# Designing an antibody Fv against a COX assembly protein

The target is the COX assembly mitochondrial protein from Blastocladiales.

Target sequence: MKTLTRRDEEEVLKAVRKEALLKCDDLVKAYTECCAGRWVSVAWKCRTQLRAMNECLHPHTSEAVMDAKRQEILARKTATSASEPQSSQQ

Starting Fv, numbered sequentially along each chain: VH: QVQLVESGPALVKPTQTLTLTCSFSGFSVVALAYAISWIRQPPGKALEWLALIFLFGKKYYSSSLKTRLTISKDTSKSQVVLTMTNMDPVDTATYYCARIRLSEYDPGLGFDLWGRGTLVTVSS VL: QPVLTQPPSASGTPGQRVTISCSGSSSNVGFVFVSWYQQVPGTAPKLLIYGNNKRASGVPDRFSGSKSATSASLAISGLQSEDEADYYCAAFVSSPDDSAVFGGGTKLTVL

Predicted complex (target, then binder):
């Protein structure tokens, strides 16, 4: 079986998002700190922080990164299925 | 494609608490720059802004309704939730969730994506 | 809280240019970014104009917006029958608290 379920796709998105946020943590914090005050002014006051954060996040959330994670999860499912005892099938 | 879908009860009795959910899909990780807002429209009347949450968590409320509103997010489910306490027949309206997109290149604001709305009737 | 005033109705014939005004009731608040929305009855609002004068994606160039210090205007040139809808202005306000305020709406009739 070479397809991902909807739950698998959700796991892919969560894992990719988590890793990207960790790699860009300082820039995410800079943006969220800029936004902590008033929300209307964020539109013009926080554009530099937004740009910096997005430039960091983009390469870690690309379709290539998503596809690599999809393959990682498929490989794990295949390895887990291969290692299960056959007598446990009920 | 990016979508917003409202869900919640169609009928609420006076004094009850309303809970509405906005489910969003097609958003990327960069959606942290977005905010989700709740806006309502009584039948035949104008739009009224209620509340807003940035997807990184900061929240804002209409000053006139602040004591009755709570907005929150559940990023694991891609959802934003609004609760409104002590419902009254005057709160009968279509409730929309809508997105504010913040652009690194364009400082203009607007609600650029809307859900289809959900009608909530408050009646005995 | 600031009030945005729109005429309750407007009308025109196909091919004409119509304008819809939006004005603030308080000079001390001032508009920060005006936006315009079209709402066909029974449907959700659709963004037409944001940032005072910028068209949203997919909006025909016959829709345009402008803003002065205390008022804003939506213009529709080459009026078409499908333009019959309700139109709302909105302003983002930074004082005393940040908020979004909608106008009362204008019902546009195409004759």

Every binding outcome here is computed from predicted structures, and nothing is measured.

## The heavy-chain loops and the target helices

Trial 1. Heavy-chain L102, in CDR-H3, rests against target A43. What does the substitution L102K do?

Prediction: Modelled affinity decreases sharply, and the complex has no reliable pose. Lysine probably brings a charge into a spot suited to a nonpolar side chain. The starting design remains the template, the best design so far, on which each trial builds.

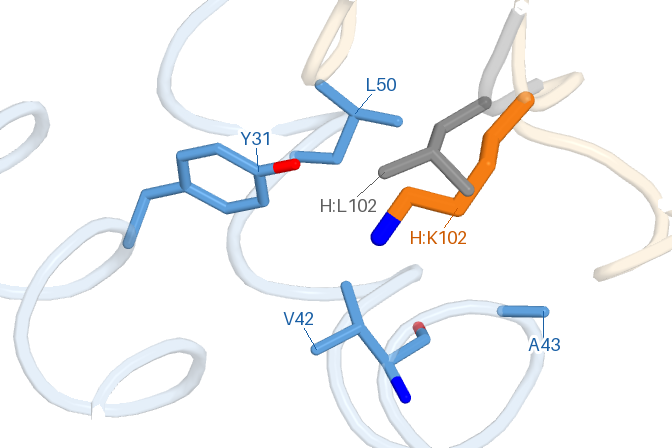
Heavy-chain L102K laid onto the template's pose near target Y31, V42, A43 and L50, with the old side chain gray, the new one orange and target residues blue. Dashes in these pictures mark polar contacts in a single prediction; some don't hold up in repeat predictions, and the text doesn't count them.

Trial 2. In CDR-H2, heavy-chain F56 lies against target Y31, T32 and C35. How does F56H fare?

Prediction: Computed affinity is about the same, so the template stays. Histidine touches the same residues, suggesting that either flat ring fits this surface.

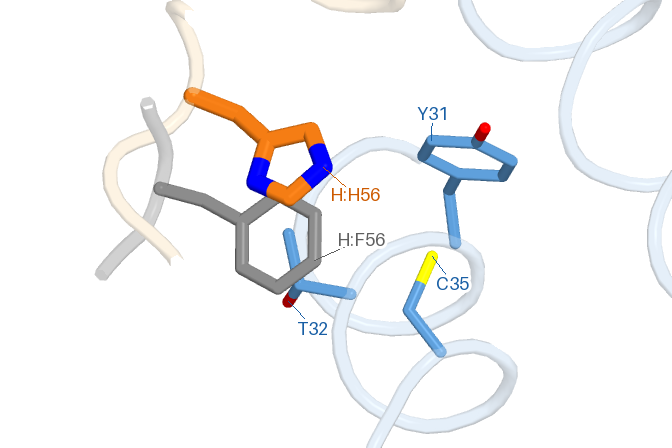
Heavy-chain F56H beside target Y31, T32 and C35.

Trial 3. Heavy-chain Y105 in CDR-H3 hydrogen-bonds through its backbone to target R47, while light-chain S99 in CDR-L3 only grazes target W39 and V40. What follows from Y105N with S99D?

Prediction: Expected binding hardly changes, and neither substitution is kept. The asparagine retains the backbone bond and adds a hydrogen bond to target R51, while the aspartate remains peripheral. Light-chain D98 loses its backbone bond to target W39, so gains and losses may cancel.

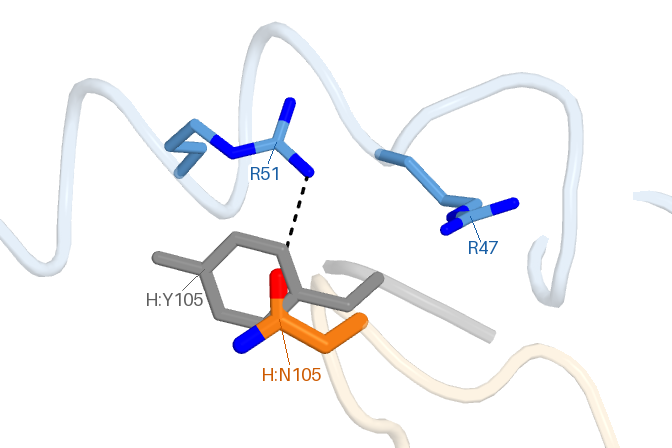
Heavy-chain Y105N with target R47 and R51.

Trial 4. Heavy-chain E104 in CDR-H3 touches target L50 and R51, and its backbone bonds to target R47 and R51. Light-chain F92 in CDR-L3 contacts target W39 and V40. What happens with E104Y and F92I?

Prediction: The pair is predicted to impair binding and is dropped. No dependable pose emerges. Losing the ring beside target W39 could matter, as could the new tyrosine's bulk, but the effects cannot be separated.

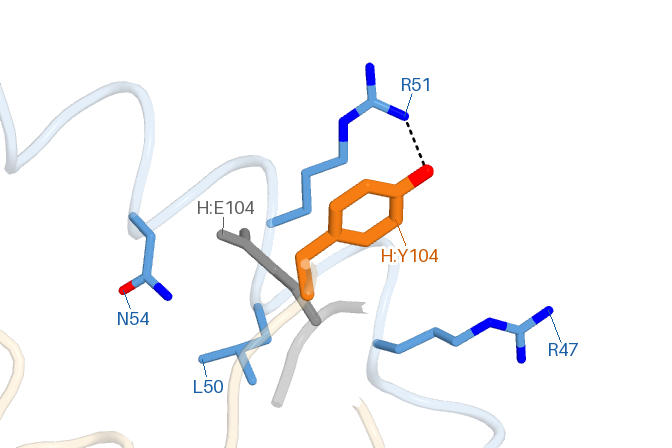
Heavy-chain E104Y with target R47, L50, R51 and N54.

Trial 5. Heavy-chain Y105 meets target R47 through its backbone. What if Y105F removes its side-chain hydroxyl?

Prediction: Modelled affinity holds steady, and tyrosine stays. Phenylalanine leans on target R51, and the backbone bond disappears. Together with the asparagine result, this suggests a tolerant position.

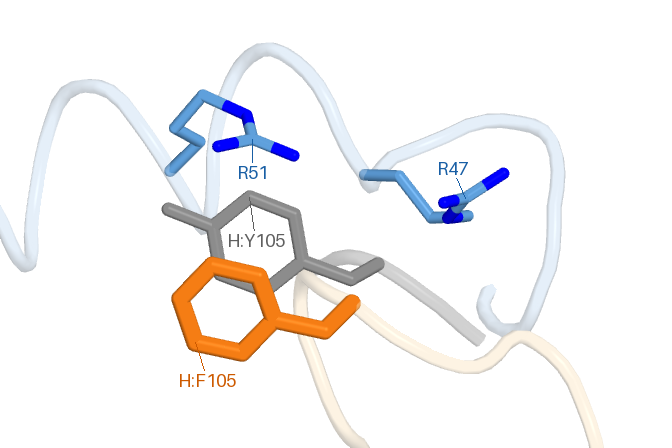
Heavy-chain Y105F near target R47 and R51.

## Around the target's A36–W39 loop

Trial 6. In CDR-H2, heavy-chain F56 contacts target Y31, T32 and C35, while heavy-chain K58 only brushes target C35, A36 and G37. What do F56H and K58Q do together?

Prediction: They are predicted to improve binding, and both enter the template. Histidine keeps the ring's contacts. Glutamine settles against target C35 and A36 and hydrogen-bonds to the backbone of target T32 and A36. Heavy-chain Y60 gains contacts with target G37 and R38, although that arginine loses its salt bridge to light-chain D98 and its bond to light-chain S94. Since F56H alone is neutral, K58Q likely drives the gain, perhaps because an amide can both donate and accept hydrogen bonds along exposed backbone.

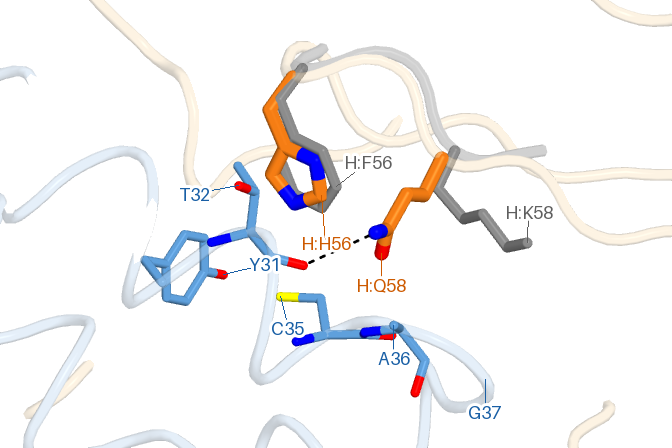
Heavy-chain F56H and K58Q with target Y31, T32, C35, A36 and G37.

Trial 7. Heavy-chain L109 in CDR-H3 sits against target V40 and A43. How does the interface respond to L109D?

Prediction: Predicted affinity decreases steeply, with no trustworthy pose, and leucine is retained. Aspartate would likely have to shed water to meet these nonpolar side chains, which offer nothing to balance its charge.

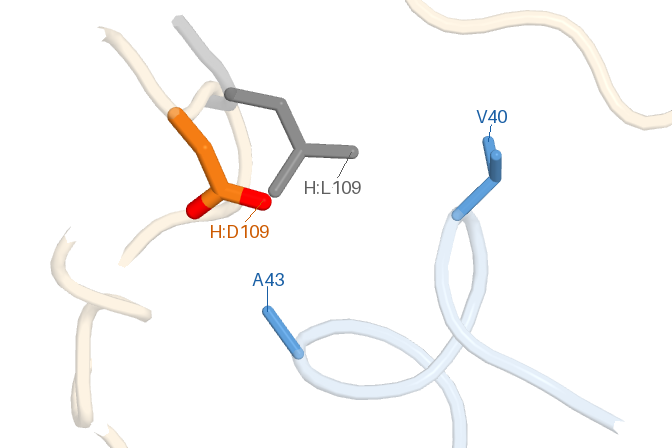
Heavy-chain L109D beside target V40 and A43.

Trial 8. Heavy-chain L52 in CDR-H2 touches target W39. Light-chain D98 in CDR-L3 lies along target R38, W39 and V40, hydrogen-bonding to the backbone of the latter two. What comes of L52I with D98Y?

Prediction: Computed binding is roughly unchanged, and the template stands. Both new side chains contact target W39. The aspartate's bonds vanish, but the backbone of light-chain V93 now bonds to target W39 and light-chain F33 reaches target V40, which may compensate.

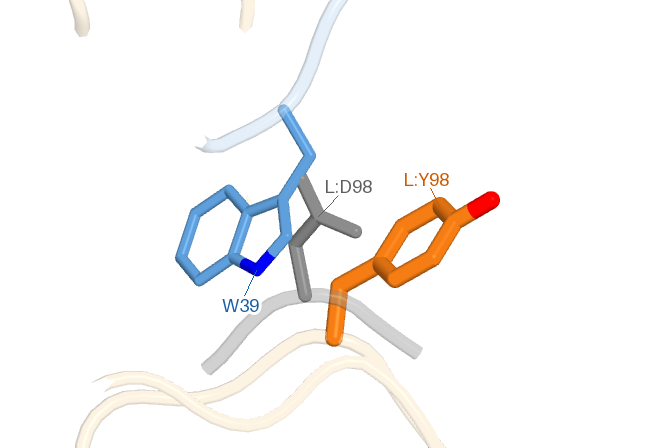
Light-chain D98Y near target W39, with the old binder laid onto the new pose.

Trial 9. Heavy-chain H56 covers target Y31, T32 and C35, and heavy-chain S103 in CDR-H3 skims target R47 and L50. What is the effect of H56F with S103N?

Prediction: Expected affinity stays level, and neither is adopted. Phenylalanine makes the same contacts as histidine, and asparagine scarcely reaches target L50. The two rings again look interchangeable.

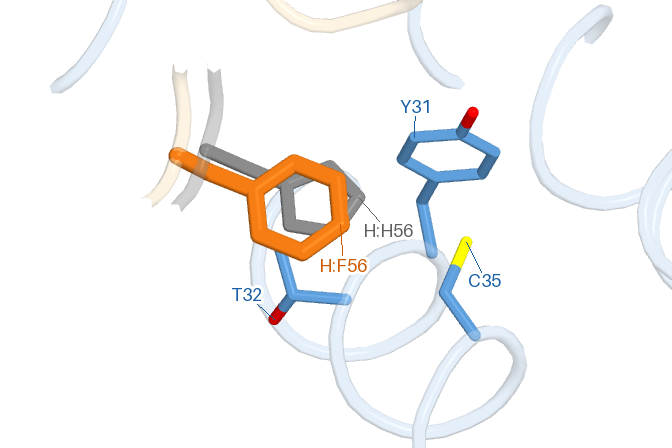
Heavy-chain H56F with target Y31, T32 and C35.

Trial 10. In CDR-H3, heavy-chain I100 presses on target W39, and the backbone of heavy-chain Y105 bonds to target R47. Where do I100G and Y105L lead?

Prediction: They are predicted to impair binding severely, leave no credible pose, and are discarded. Glycine is the likelier cause, since it removes a side chain from beside the tryptophan and loosens the loop, while position 105 has tolerated other changes. Neither substitution is tested alone, however.

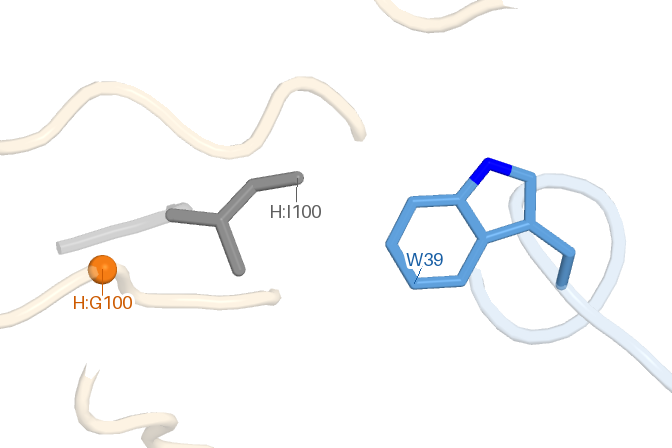
Heavy-chain I100G beside target W39.

Trial 11. Heavy-chain A35 in CDR-H1 has no consistent target contact. Heavy-chain Y60 in CDR-H2 lies over target G37, R38 and W39 and bonds to the backbone of target C35, G37 and R38. How do A35M and Y60H compare with the template?

Prediction: Predicted affinity increases, and both are carried forward. Methionine reaches target W39, plausibly filling space that alanine leaves empty. Histidine keeps the packing and the bond to target R38, while heavy-chain Q58 bonds to the backbone of target C35 in place of T32. Either substitution, or both, could account for the gain.

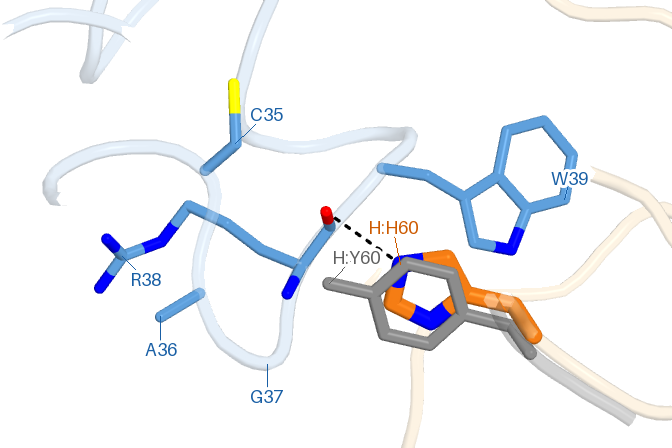
Heavy-chain Y60H with target C35, A36, G37, R38 and W39.

## The target surface from W44 to N54

Trial 12. Heavy-chain E104 now touches target L50, R51 and N54, bonding to N54 and, through its own backbone, to target R47 and R51. Light-chain S94 in CDR-L3 contacts target W44. What do E104T and S94E bring?

Prediction: Modelled binding is much the same, so the template is unaltered. Both positions keep their packing partners, although threonine loses the bonds to target R51 and N54. Those bonds may be worth little where water can replace them.

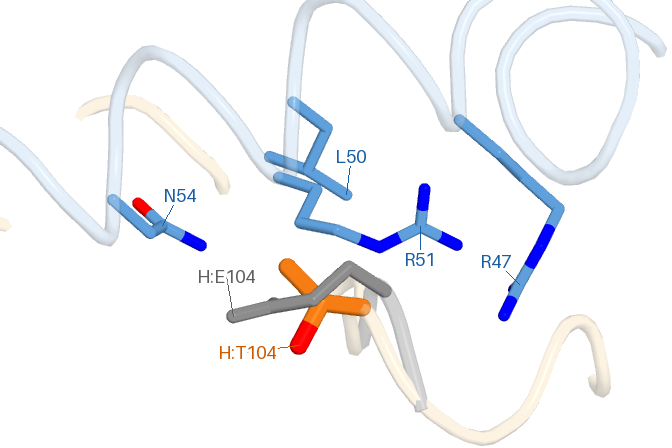
Heavy-chain E104T near target R47, L50, R51 and N54.

Trial 13. Light-chain S94 rests on target W44. What does S94A do on its own?

Prediction: Computed affinity shows no clear shift, and serine remains. Alanine also touches target W44, so the hydroxyl appears dispensable.

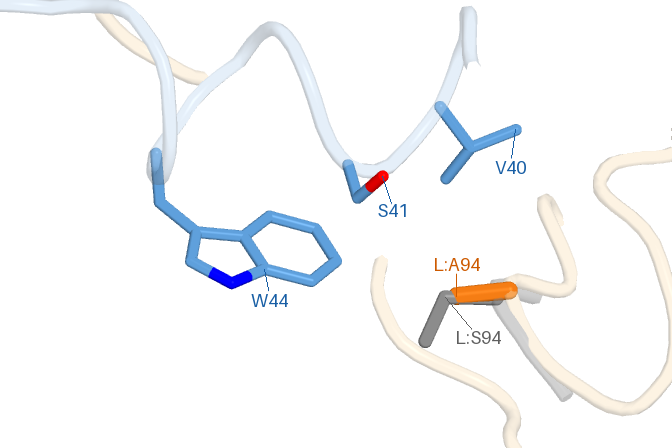
Light-chain S94A with target V40, S41 and W44.

## CDR-H1 and the other binding loops

Trial 14. Heavy-chain Y34 in CDR-H1 makes no lasting contact with the target. What happens with Y34E?

Prediction: This substitution is predicted to improve binding and joins the template. Glutamate makes no lasting contact either, but the backbone of nearby heavy-chain L32 gains a hydrogen bond to target Y31. Direct contacts do not explain the result; a shift in loop shape or attraction to the positively charged target surface might.

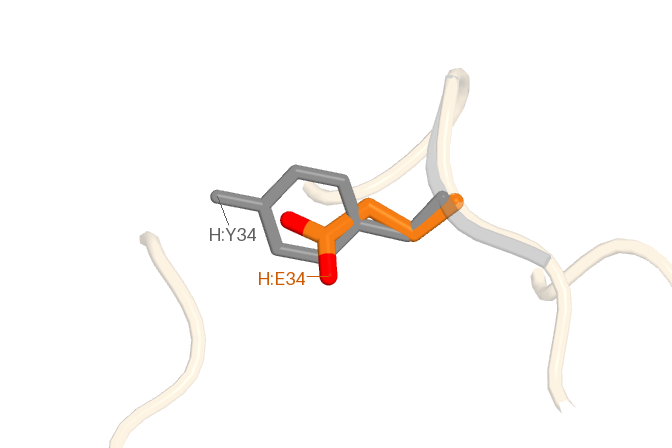
Heavy-chain Y34E, with no target residue near enough to draw.

Trial 15. Heavy-chain Q58 touches target C35 and bonds to the backbone of target C35, A36 and R38. Heavy-chain L109 contacts target V40 and A43. How do Q58V and L109Y fare?

Prediction: Predicted affinity decreases, and the pair is set aside. Valine still touches target C35 but loses the hydrogen bonds. Tyrosine preserves leucine's packing and bonds to the backbone of target W39, V40 and A43, while light-chain F33 loses touch with target W44. The missing amide, the larger side chain or both may outweigh the new bonds.

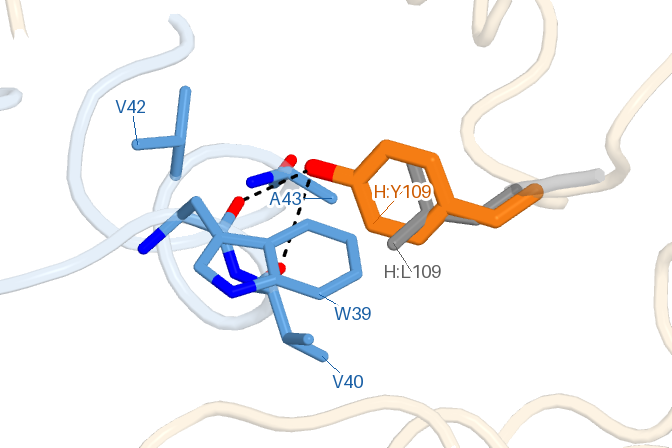
Heavy-chain L109Y with target W39, V40, V42 and A43.

Trial 16. Heavy-chain L32 in CDR-H1 nestles against target V28 and M53, with a backbone bond to target Y31. What results from L32P?

Prediction: Proline is predicted to impair binding, so leucine stays. The new residue touches target M53 and L57 but loses the V28 contact and the Y31 bond. Proline's shorter reach, constrained backbone and lack of an amide hydrogen could each contribute.

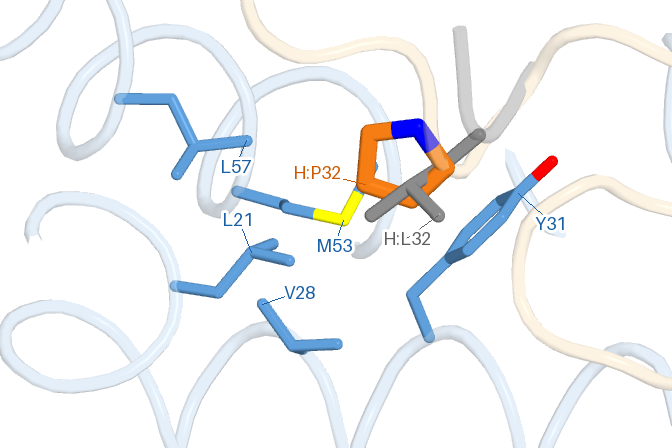
Heavy-chain L32P among target L21, V28, Y31, M53 and L57.

Trial 17. Light-chain D98 lies against target R38, W39 and V40, and its hydrogen bonds now reach the backbone of target W39, V40 and S41 and the S41 side chain. What does D98L do?

Prediction: Expected affinity decreases, and aspartate is retained. Leucine only grazes target W39, and heavy-chain F54 loses contact with target C35 and W39. Aspartate probably caps the start of a target helix, which leucine cannot do. Tyrosine also gives up such bonds in trial 8, but in that different background it lies against the tryptophan, which may offset the loss.

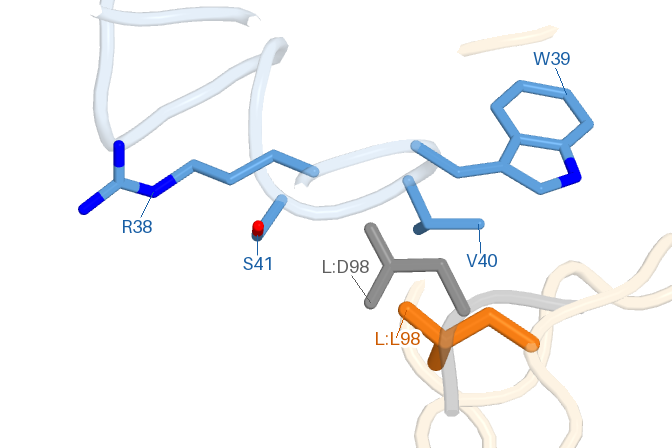
Light-chain D98L beside target R38, W39, V40 and S41.

Trial 18. Heavy-chain E104 contacts target L50, R51 and N54, bonding to N54 and, through its backbone, to target R47. What if E104Q removes its charge?

Prediction: Modelled affinity is essentially unchanged, and the template keeps glutamate. Glutamine reproduces its contacts, suggesting, as threonine does, that this position needs no negative charge.

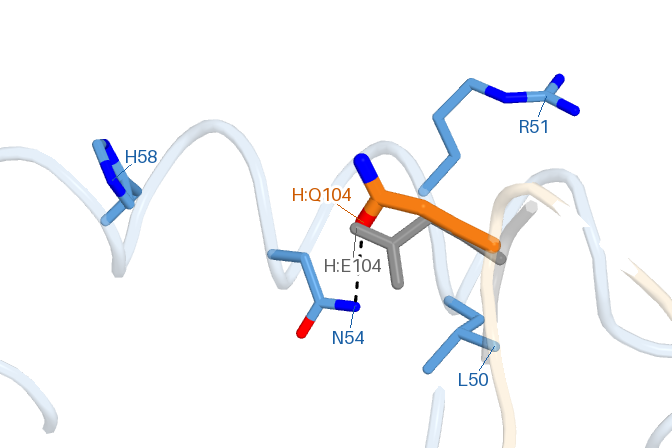
Heavy-chain E104Q with target L50, R51, N54 and H58.

## The whole interface

The best design is the template from trial 14, carrying heavy-chain Y34E, A35M, F56H, K58Q and Y60H with the original light chain. Its predicted binding is far better than that of the starting design, though confidence in the modelled interface is moderate.

Final sequence: VH: QVQLVESGPALVKPTQTLTLTCSFSGFSVVALAEMISWIRQPPGKALEWLALIFLHGQKHYSSSLKTRLTISKDTSKSQVVLTMTNMDPVDTATYYCARIRLSEYDPGLGFDLWGRGTLVTVSS VL: QPVLTQPPSASGTPGQRVTISCSGSSSNVGFVFVSWYQQVPGTAPKLLIYGNNKRASGVPDRFSGSKSATSASLAISGLQSEDEADYYCAAFVSSPDDSAVFGGGTKLTVL

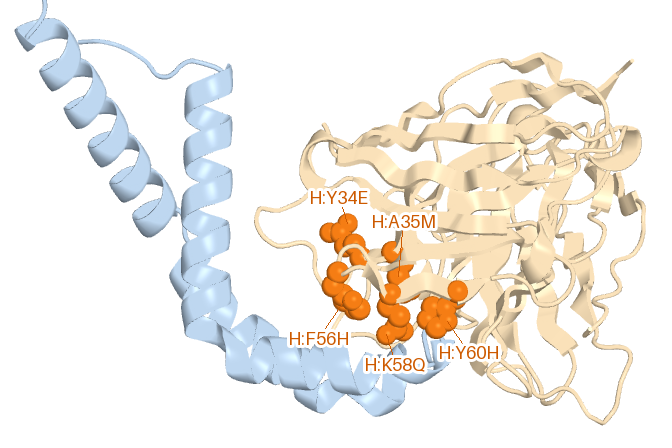
The final complex, with the target pale blue, the binder pale orange and the side chains that differ from the start as orange spheres.

The predictions favor a nonpolar enclosure for target W39, formed by heavy-chain M35, W49, L52, F54 and I100 and light-chain F92 and A100. They also favor leucines at heavy-chain 102 and 109, against the patch made by target V40, V42 and A43, and at heavy-chain 32, against target V28 and M53.

Along the target backbone from C35 to S41, they favor hydrogen-bonding side chains: glutamine at heavy-chain 58, histidine at heavy-chain 60 (tested only together with methionine at 35) and aspartate at light-chain 98, where tyrosine is tolerated in one pairing. Heavy-chain 56 accepts either histidine or phenylalanine, and glutamate at heavy-chain 34 seems to help indirectly. Heavy-chain 104 and 105 and light-chain 94 allow some variation without predicted gain.

The computed results argue most strongly against placing charge on the nonpolar patch, as heavy-chain L102K and L109D do. They also disfavor heavy-chain L32P and light-chain D98L. Heavy-chain I100G with Y105L, heavy-chain Q58V with L109Y, and heavy-chain E104Y with light-chain F92I are best avoided as pairs, with each member's share unresolved.